The starting design was a nanobody set against a DUF7662 domain-containing protein from Bacillus, lying mainly across the target's strands. Structures and outcomes here were all computed, and no affinity was measured.

Target sequence: MNNINTENQYFSLQNFLGNWTEYSILLSFRQIEIIIGEALPEAAYKYQVWWVNSEISGSHASWWLDVGYEVTEVELGEFVNFRKI

Starting nanobody: QVQLQESGGGLVQAGGSLRLSCAASGITFSKYPVAWYRQTPGKQRERIAIILLFGATFYVDSVKGRFTISRDDAKNTMYLQMNSLIPEDTAVYYCNLRKNSGEGDDNFWGRGTQVTVSS

Modelled complex:
Amino acid sequence: MNNINTENQYFSLQNFLGNWTEYSILLSFRQIEIIIGEALPEAAYKYQVWWVNSEISGSHASWWLDVGYEVTEVELGEFVNFRKI
Amino acid sequence: QVQLQESGGGLVQAGGSLRLSCAASGITFSKYPVAWYRQTPGKQRERIAIILLFGATFYVDSVKGRFTISRDDAKNTMYLQMNSLIPEDTAVYYCNLRKNSGEGDDNFWGRGTQVTVSS
């Protein structure tokens, strides 16, 4: 994984979740975009499968899985719940 | 001991307004998602408005543009401003706070406040 933009998104969300003091956080799509510094892709807004806790849909699941978080709830276009495993 | 207490319910004529309040003790509202739910007899409790940690709000379609959720962190109190009320808004309204734990998320509820909208 040598893409500088991908590394910035990955690190930004990992750093945020890794410093979160509660076991979970409900983040709006807009707040996630602020954290990662760019818009989420269209697929994240349209498809529940984009948010599955597996890299089968792409490497973006590592953004939360690598710091021991899982997505437990998604309301597309509104918010996502990240909970520590 | 987390306690949530709703107030501000009552009888109101259609087209009128009410403001519900939910005061919390034993927990800080600003650290958690907080929401209003409502329930009519024979139906399941429905989340109608939610305010997230960083201030984002979401509403079900049936109340958008008429209801506004807000939070006063200095008073540890959440509000629901309900305008342009219709008889279909008649329900028991519940305050909810969602606190996470190592086993999952806990939900804390108030006892509810009745809102009755007459035609």

Numbering runs sequentially along each chain and follows no antibody scheme. In the nanobody's CDR2, Leu52 lay against target Leu26, Ser28 and Phe79, Leu53 against Trp20 and Ile25, Phe54 against Phe16, Leu27 and Gln31, and Phe58 against Ser28, Glu78 and Phe79. From CDR1, Pro33 rested on target Leu26, and from CDR3, Asn100 met target Tyr23 and Ser24. Binder Lys31, Arg47 and Arg98 formed salt bridges with target Glu22, Glu75 and Glu73, respectively. Each step made one substitution in the reference, the best design up to that point, and was compared with it.

The first step was Asn100Ser, which, per the model, probably raised affinity. Asparagine had hydrogen-bonded to target Ser24. Serine kept the contact with Tyr23 and Ser24 and bonded to the backbone of both, while the backbones of binder Ser101 and Gly102 gained hydrogen bonds to target Arg83. The shorter side chain may have let CDR3 settle closer. This variant became the reference.

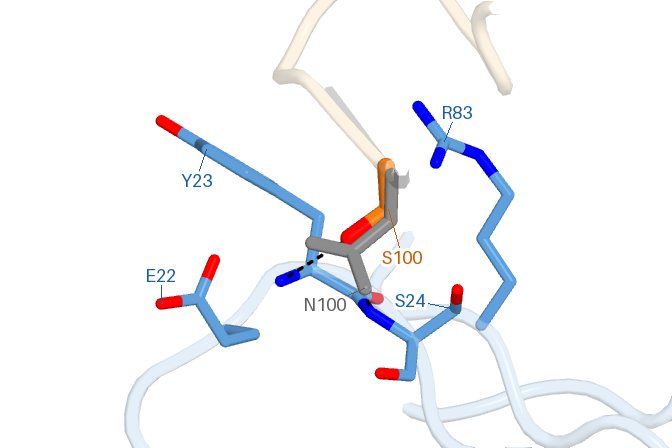
Asn100Ser, with the old side chain in gray, the new one in orange, and target Glu22, Tyr23, Ser24 and Arg83 in blue. Dashes in these pictures mark polar contacts in a single prediction; the text counts only contacts that most of the models share.

With Ala56Thr applied in CDR2, predicted binding went down. Threonine only grazed target Ser28, as alanine had. Binder Ile50 gained contact with target Phe79, and binder Phe54 with Trp20 and Ile25, so the contacts did not explain the loss. Alanine stayed.

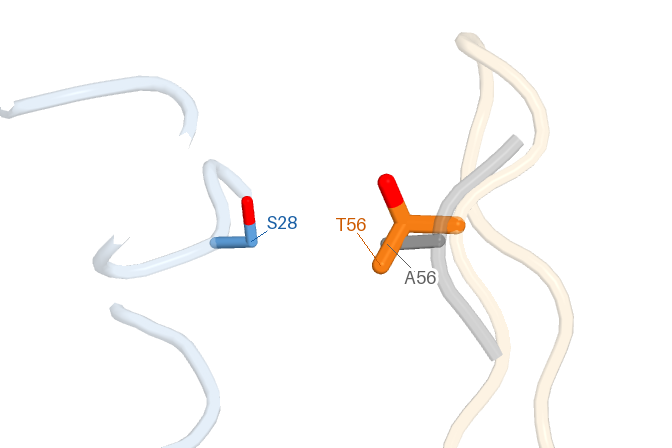
Ala56Thr beside target Ser28.

Binding was next computed for Gly102Arg in CDR3, and the result was a gain over the reference. Arginine retained glycine's backbone hydrogen bond to target Arg83 and added contact with Tyr23. Its long side chain can lie along an aromatic ring, which plausibly accounted for the gain. The substitution was carried forward.

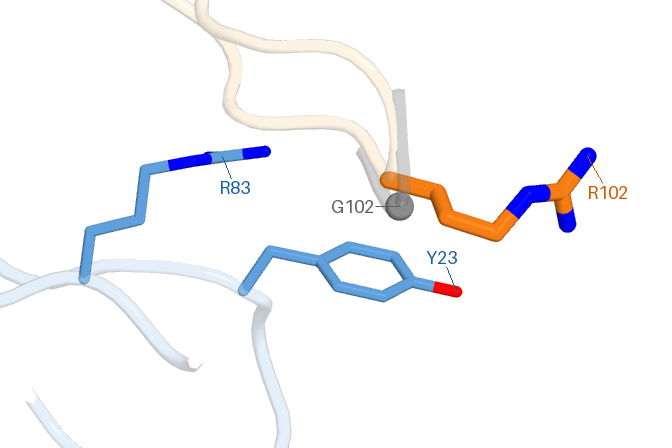
Gly102Arg with target Tyr23 and Arg83.

The predicted binding verdict on Arg98Ser, also in CDR3, was much worse. Arginine had formed a salt bridge with target Glu73, which a short, neutral serine cannot do. The variant could not be placed reliably on the target, and the reference was unchanged.

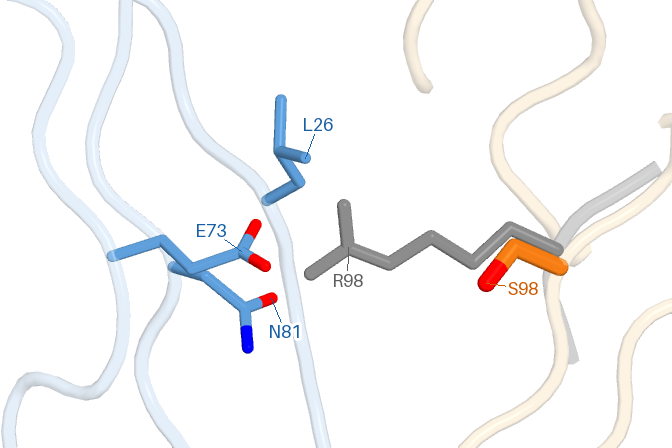
Arg98Ser with target Leu26, Glu73 and Asn81.

The short version for Ser100Tyr was weaker predicted binding. Tyrosine touched target Ser24 and Asn81 but lacked serine's hydrogen bonds to the backbone of Tyr23 and Ser24. Its hydroxyl, at the far end of a ring, was presumably out of position to make them. Serine was retained.

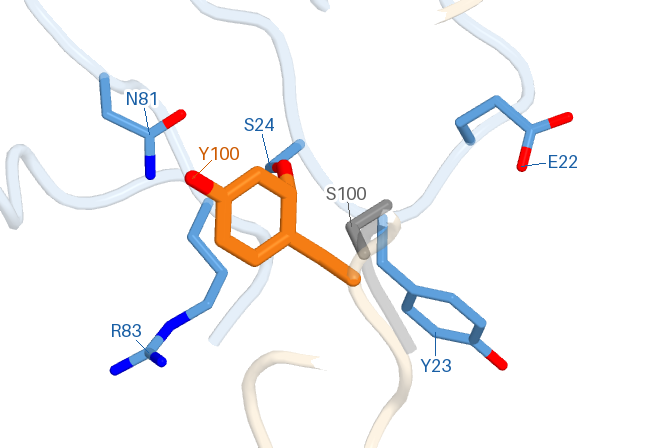
Ser100Tyr with target Tyr23, Ser24 and Asn81.

According to the model, Phe54His probably lowered affinity sharply. Phenylalanine had nestled among target Phe16, Leu27 and Gln31, whereas histidine merely brushed Gln31. A smaller, more polar ring seemed a poor match for this largely hydrophobic patch. A new hydrogen bond from binder Asp105 to target Asn81 did not compensate, and the variant was dropped.

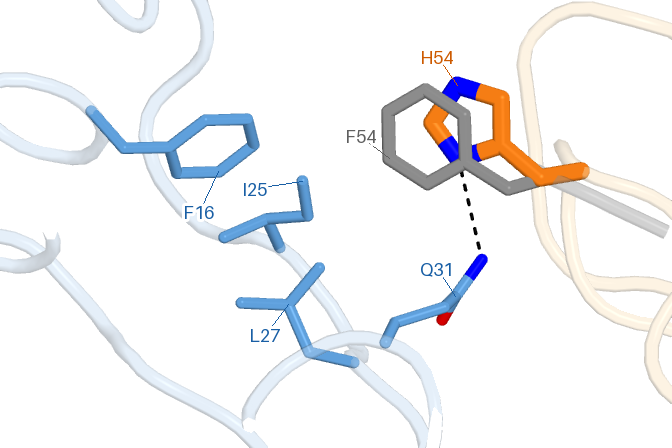
Phe54His with target Phe16, Leu27 and Gln31.

When Leu53Trp was introduced, expected binding fell steeply. Leucine had contacted target Trp20 and Ile25, but tryptophan reached only Trp20, and binder Leu52 lost target Phe79. The bulky indole may have displaced CDR2, although binder Asp105 again gained a bond to target Asn81. Leucine stayed.

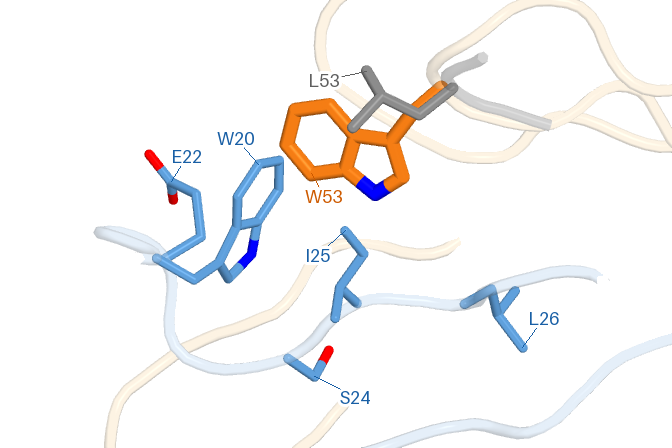
Leu53Trp with target Trp20 and Ile25.

For Ser100Ile, the binding calculation returned a large loss relative to the reference. Isoleucine still touched target Tyr23 and Ser24 but had no hydroxyl for their backbone. Target Arg83 also lost its hydrogen bonds to binder Ser101 and Arg102 and a salt bridge the reference made through Asp105. Binder Lys31 regained its bridge to target Glu22, but the branched, nonpolar side chain appeared to have unseated this stretch of CDR3. It was not kept.

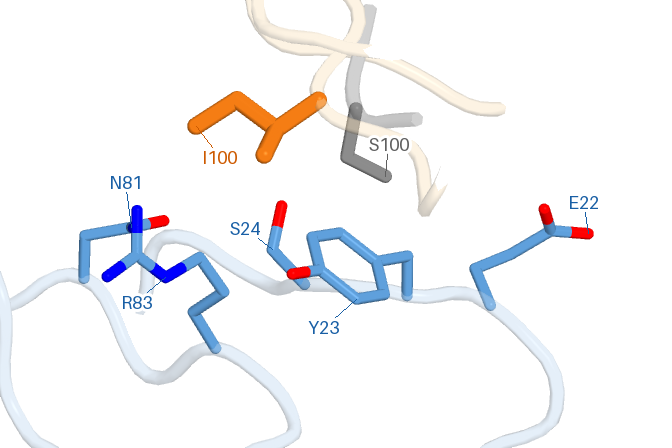
Ser100Ile with target Tyr23, Ser24 and Arg83.

The verdict on Phe58Leu was that modelled binding worsened. Leucine met the same target residues as phenylalanine: Ser28, Glu78 and Phe79. However, binder Leu52 lost target Phe79, and binder Phe54 lost Leu27 and Gln31. New contacts from binder Leu53, Arg98 and Asp105 to target Gln31, Leu26 and Asn81, respectively, did not offset this. The ring may have helped hold CDR2 in register, and it was retained.

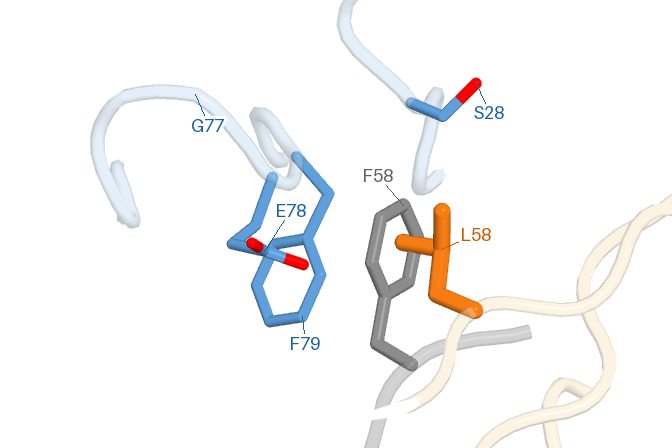
Phe58Leu with target Ser28, Glu78 and Phe79.

In short, Arg98Ala was predicted to bind far worse. A methyl group could not replace the salt bridge to target Glu73, and, as with serine, the model found no dependable arrangement for the complex. Arginine remained.

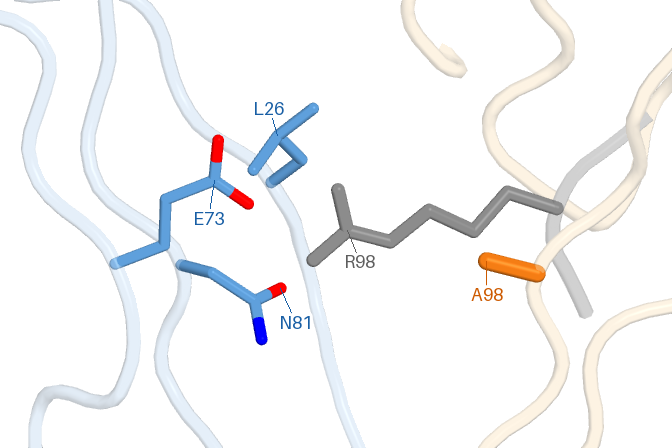
Arg98Ala with target Leu26, Glu73 and Asn81.

Per the model, Ile50Arg in CDR2 probably cut affinity severely. Isoleucine had only skimmed target Leu26 and Phe79, yet with arginine the binding mode became uncertain. A long, charged side chain may have been hard to accommodate beside those hydrophobic residues. The variant was set aside.

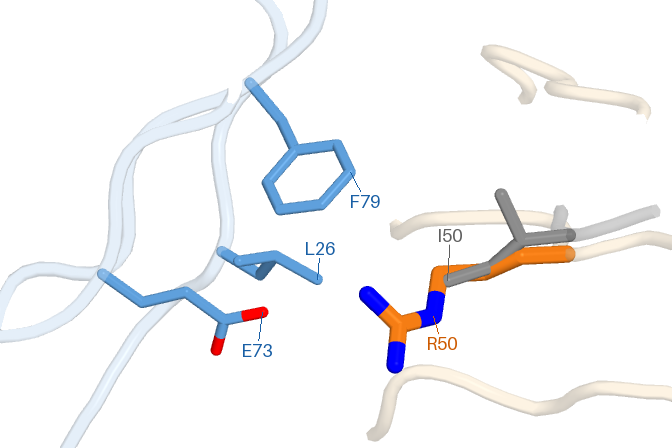
Ile50Arg with target Leu26, Glu73 and Phe79.

With Arg98Tyr in place, predicted binding dropped a long way. Tyrosine offered bulk and a hydroxyl but no positive charge for target Glu73, and no trustworthy placement emerged. Size alone seemed unable to stand in for arginine, so the reference held.

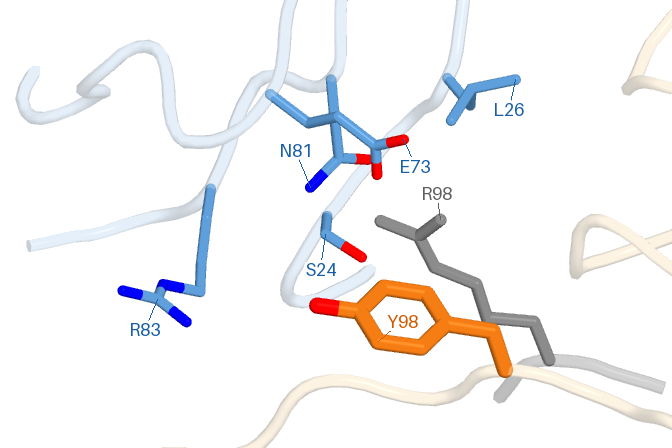
Arg98Tyr with target Leu26, Glu73 and Asn81.

Binding was then modelled for Ile50Leu, and it fell short of the reference. Where isoleucine had lightly touched target Leu26 and Phe79, leucine pressed against Phe79, while binder Leu52 lost that residue. The altered branching may have traded away a neighbor's more useful contact. Isoleucine was kept.

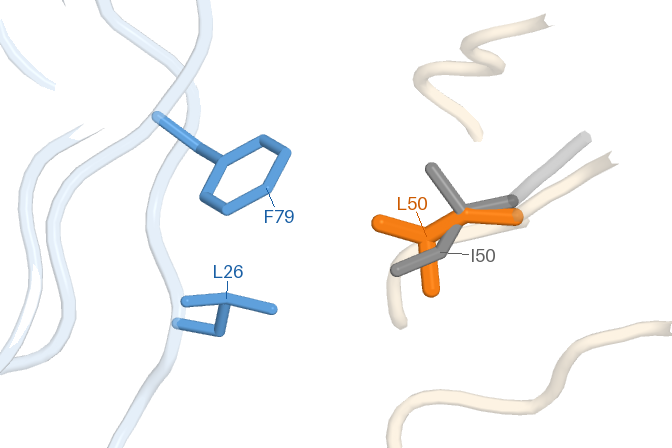
Ile50Leu with target Leu26 and Phe79.

For Ala56Asp, the computed binding verdict was an improvement. Alanine had scarcely reached target Ser28. Aspartate hydrogen-bonded to it, lay against both Ser28 and Arg30, and formed a salt bridge with Arg30. Since the similarly sized threonine had not helped, the carboxylate was the likely source of the gain. This variant became the reference.

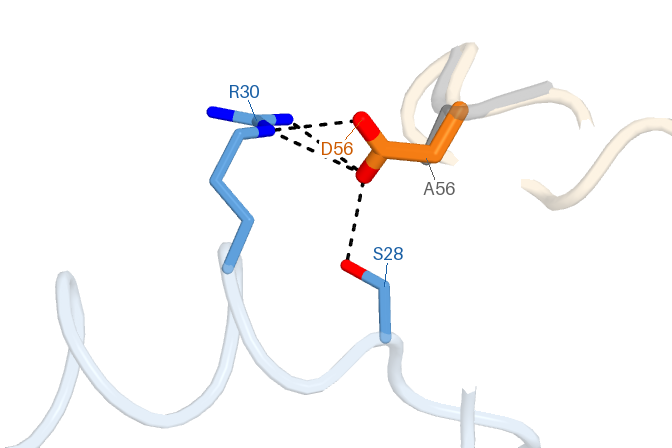
Ala56Asp with target Ser28 and Arg30.

The short version for Arg98Ile was a predicted decline in binding. The bridge to target Glu73 disappeared, and isoleucine made no lasting contact of its own. Binder Ser100 still hydrogen-bonded to target Ser24 but lost its backbone bond and close fit there. The contacts did not explain why the loss was milder than for the other replacements of Arg98, which had been made in an earlier reference. Arginine stayed.

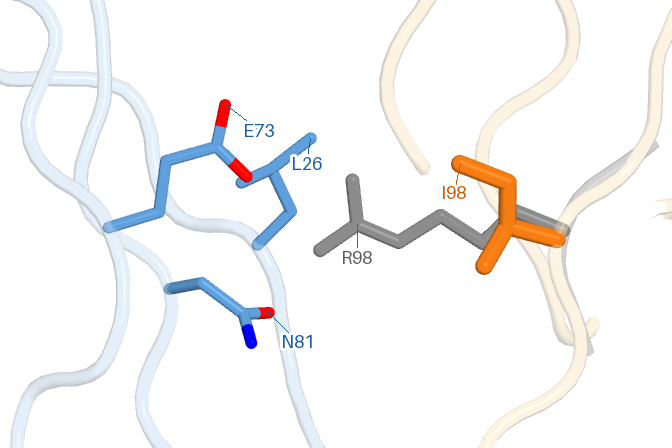
Arg98Ile with target Leu26, Glu73 and Asn81.

The model indicated that Pro33Phe in CDR1 probably reduced affinity greatly. Proline had sat against target Leu26, but with phenylalanine the complex could not be modelled with confidence. The larger ring may have crowded the target, or the loop may have needed proline's rigidity. The substitution was discarded.

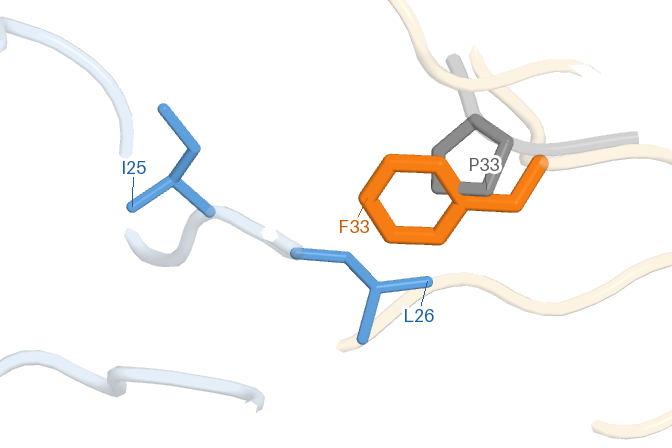
Pro33Phe with target Ile25 and Leu26.

The best design overall was Ala56Asp/Asn100Ser/Gly102Arg. It was predicted to bind far better than the starting nanobody, with a confidently modelled interface.

Final nanobody: QVQLQESGGGLVQAGGSLRLSCAASGITFSKYPVAWYRQTPGKQRERIAIILLFGDTFYVDSVKGRFTISRDDAKNTMYLQMNSLIPEDTAVYYCNLRKSSREGDDNFWGRGTQVTVSS

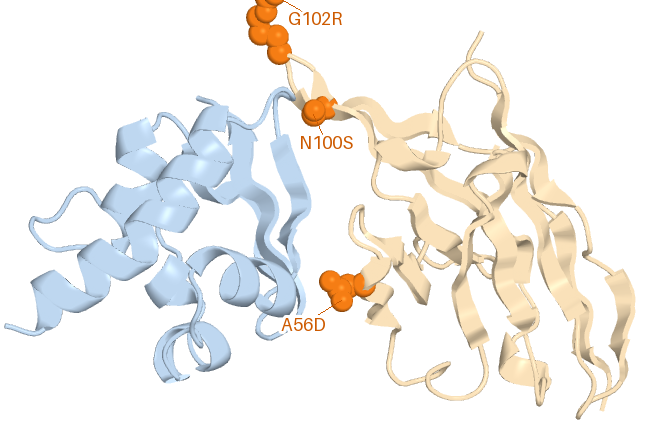
The final complex, with the target in pale blue, the binder in pale orange and the side chains that differ from the start as orange spheres.

For this target, the predictions favored a closely fitted hydrophobic patch accompanied by specific polar contacts. The binder's share of that patch was Pro33 on target Leu26, Leu52 across Leu26, Ser28 and Phe79, Leu53 on Trp20, Phe54 among Phe16, Leu27 and Gln31, and Phe58 by Phe79, with Ile50 in light contact. The favored charges were binder Arg98 for target Glu73 and binder Asp56 for target Arg30. Bridges from binder Arg47 to target Glu75 and binder Asp105 to target Arg83 were present but not tested directly. In CDR3, the model preferred a small hydroxyl side chain at 100 for the backbone of target Tyr23 and Ser24, and arginine at 102 against Tyr23, with the loop's backbone bonded to Arg83. The changes to avoid, by these predictions, were losing the positive charge at binder position 98, adding bulk at 33, 53 or 100, putting a more polar ring at 54, removing the ring at 58, using threonine at 56, and adding charge or changing the branching at 50.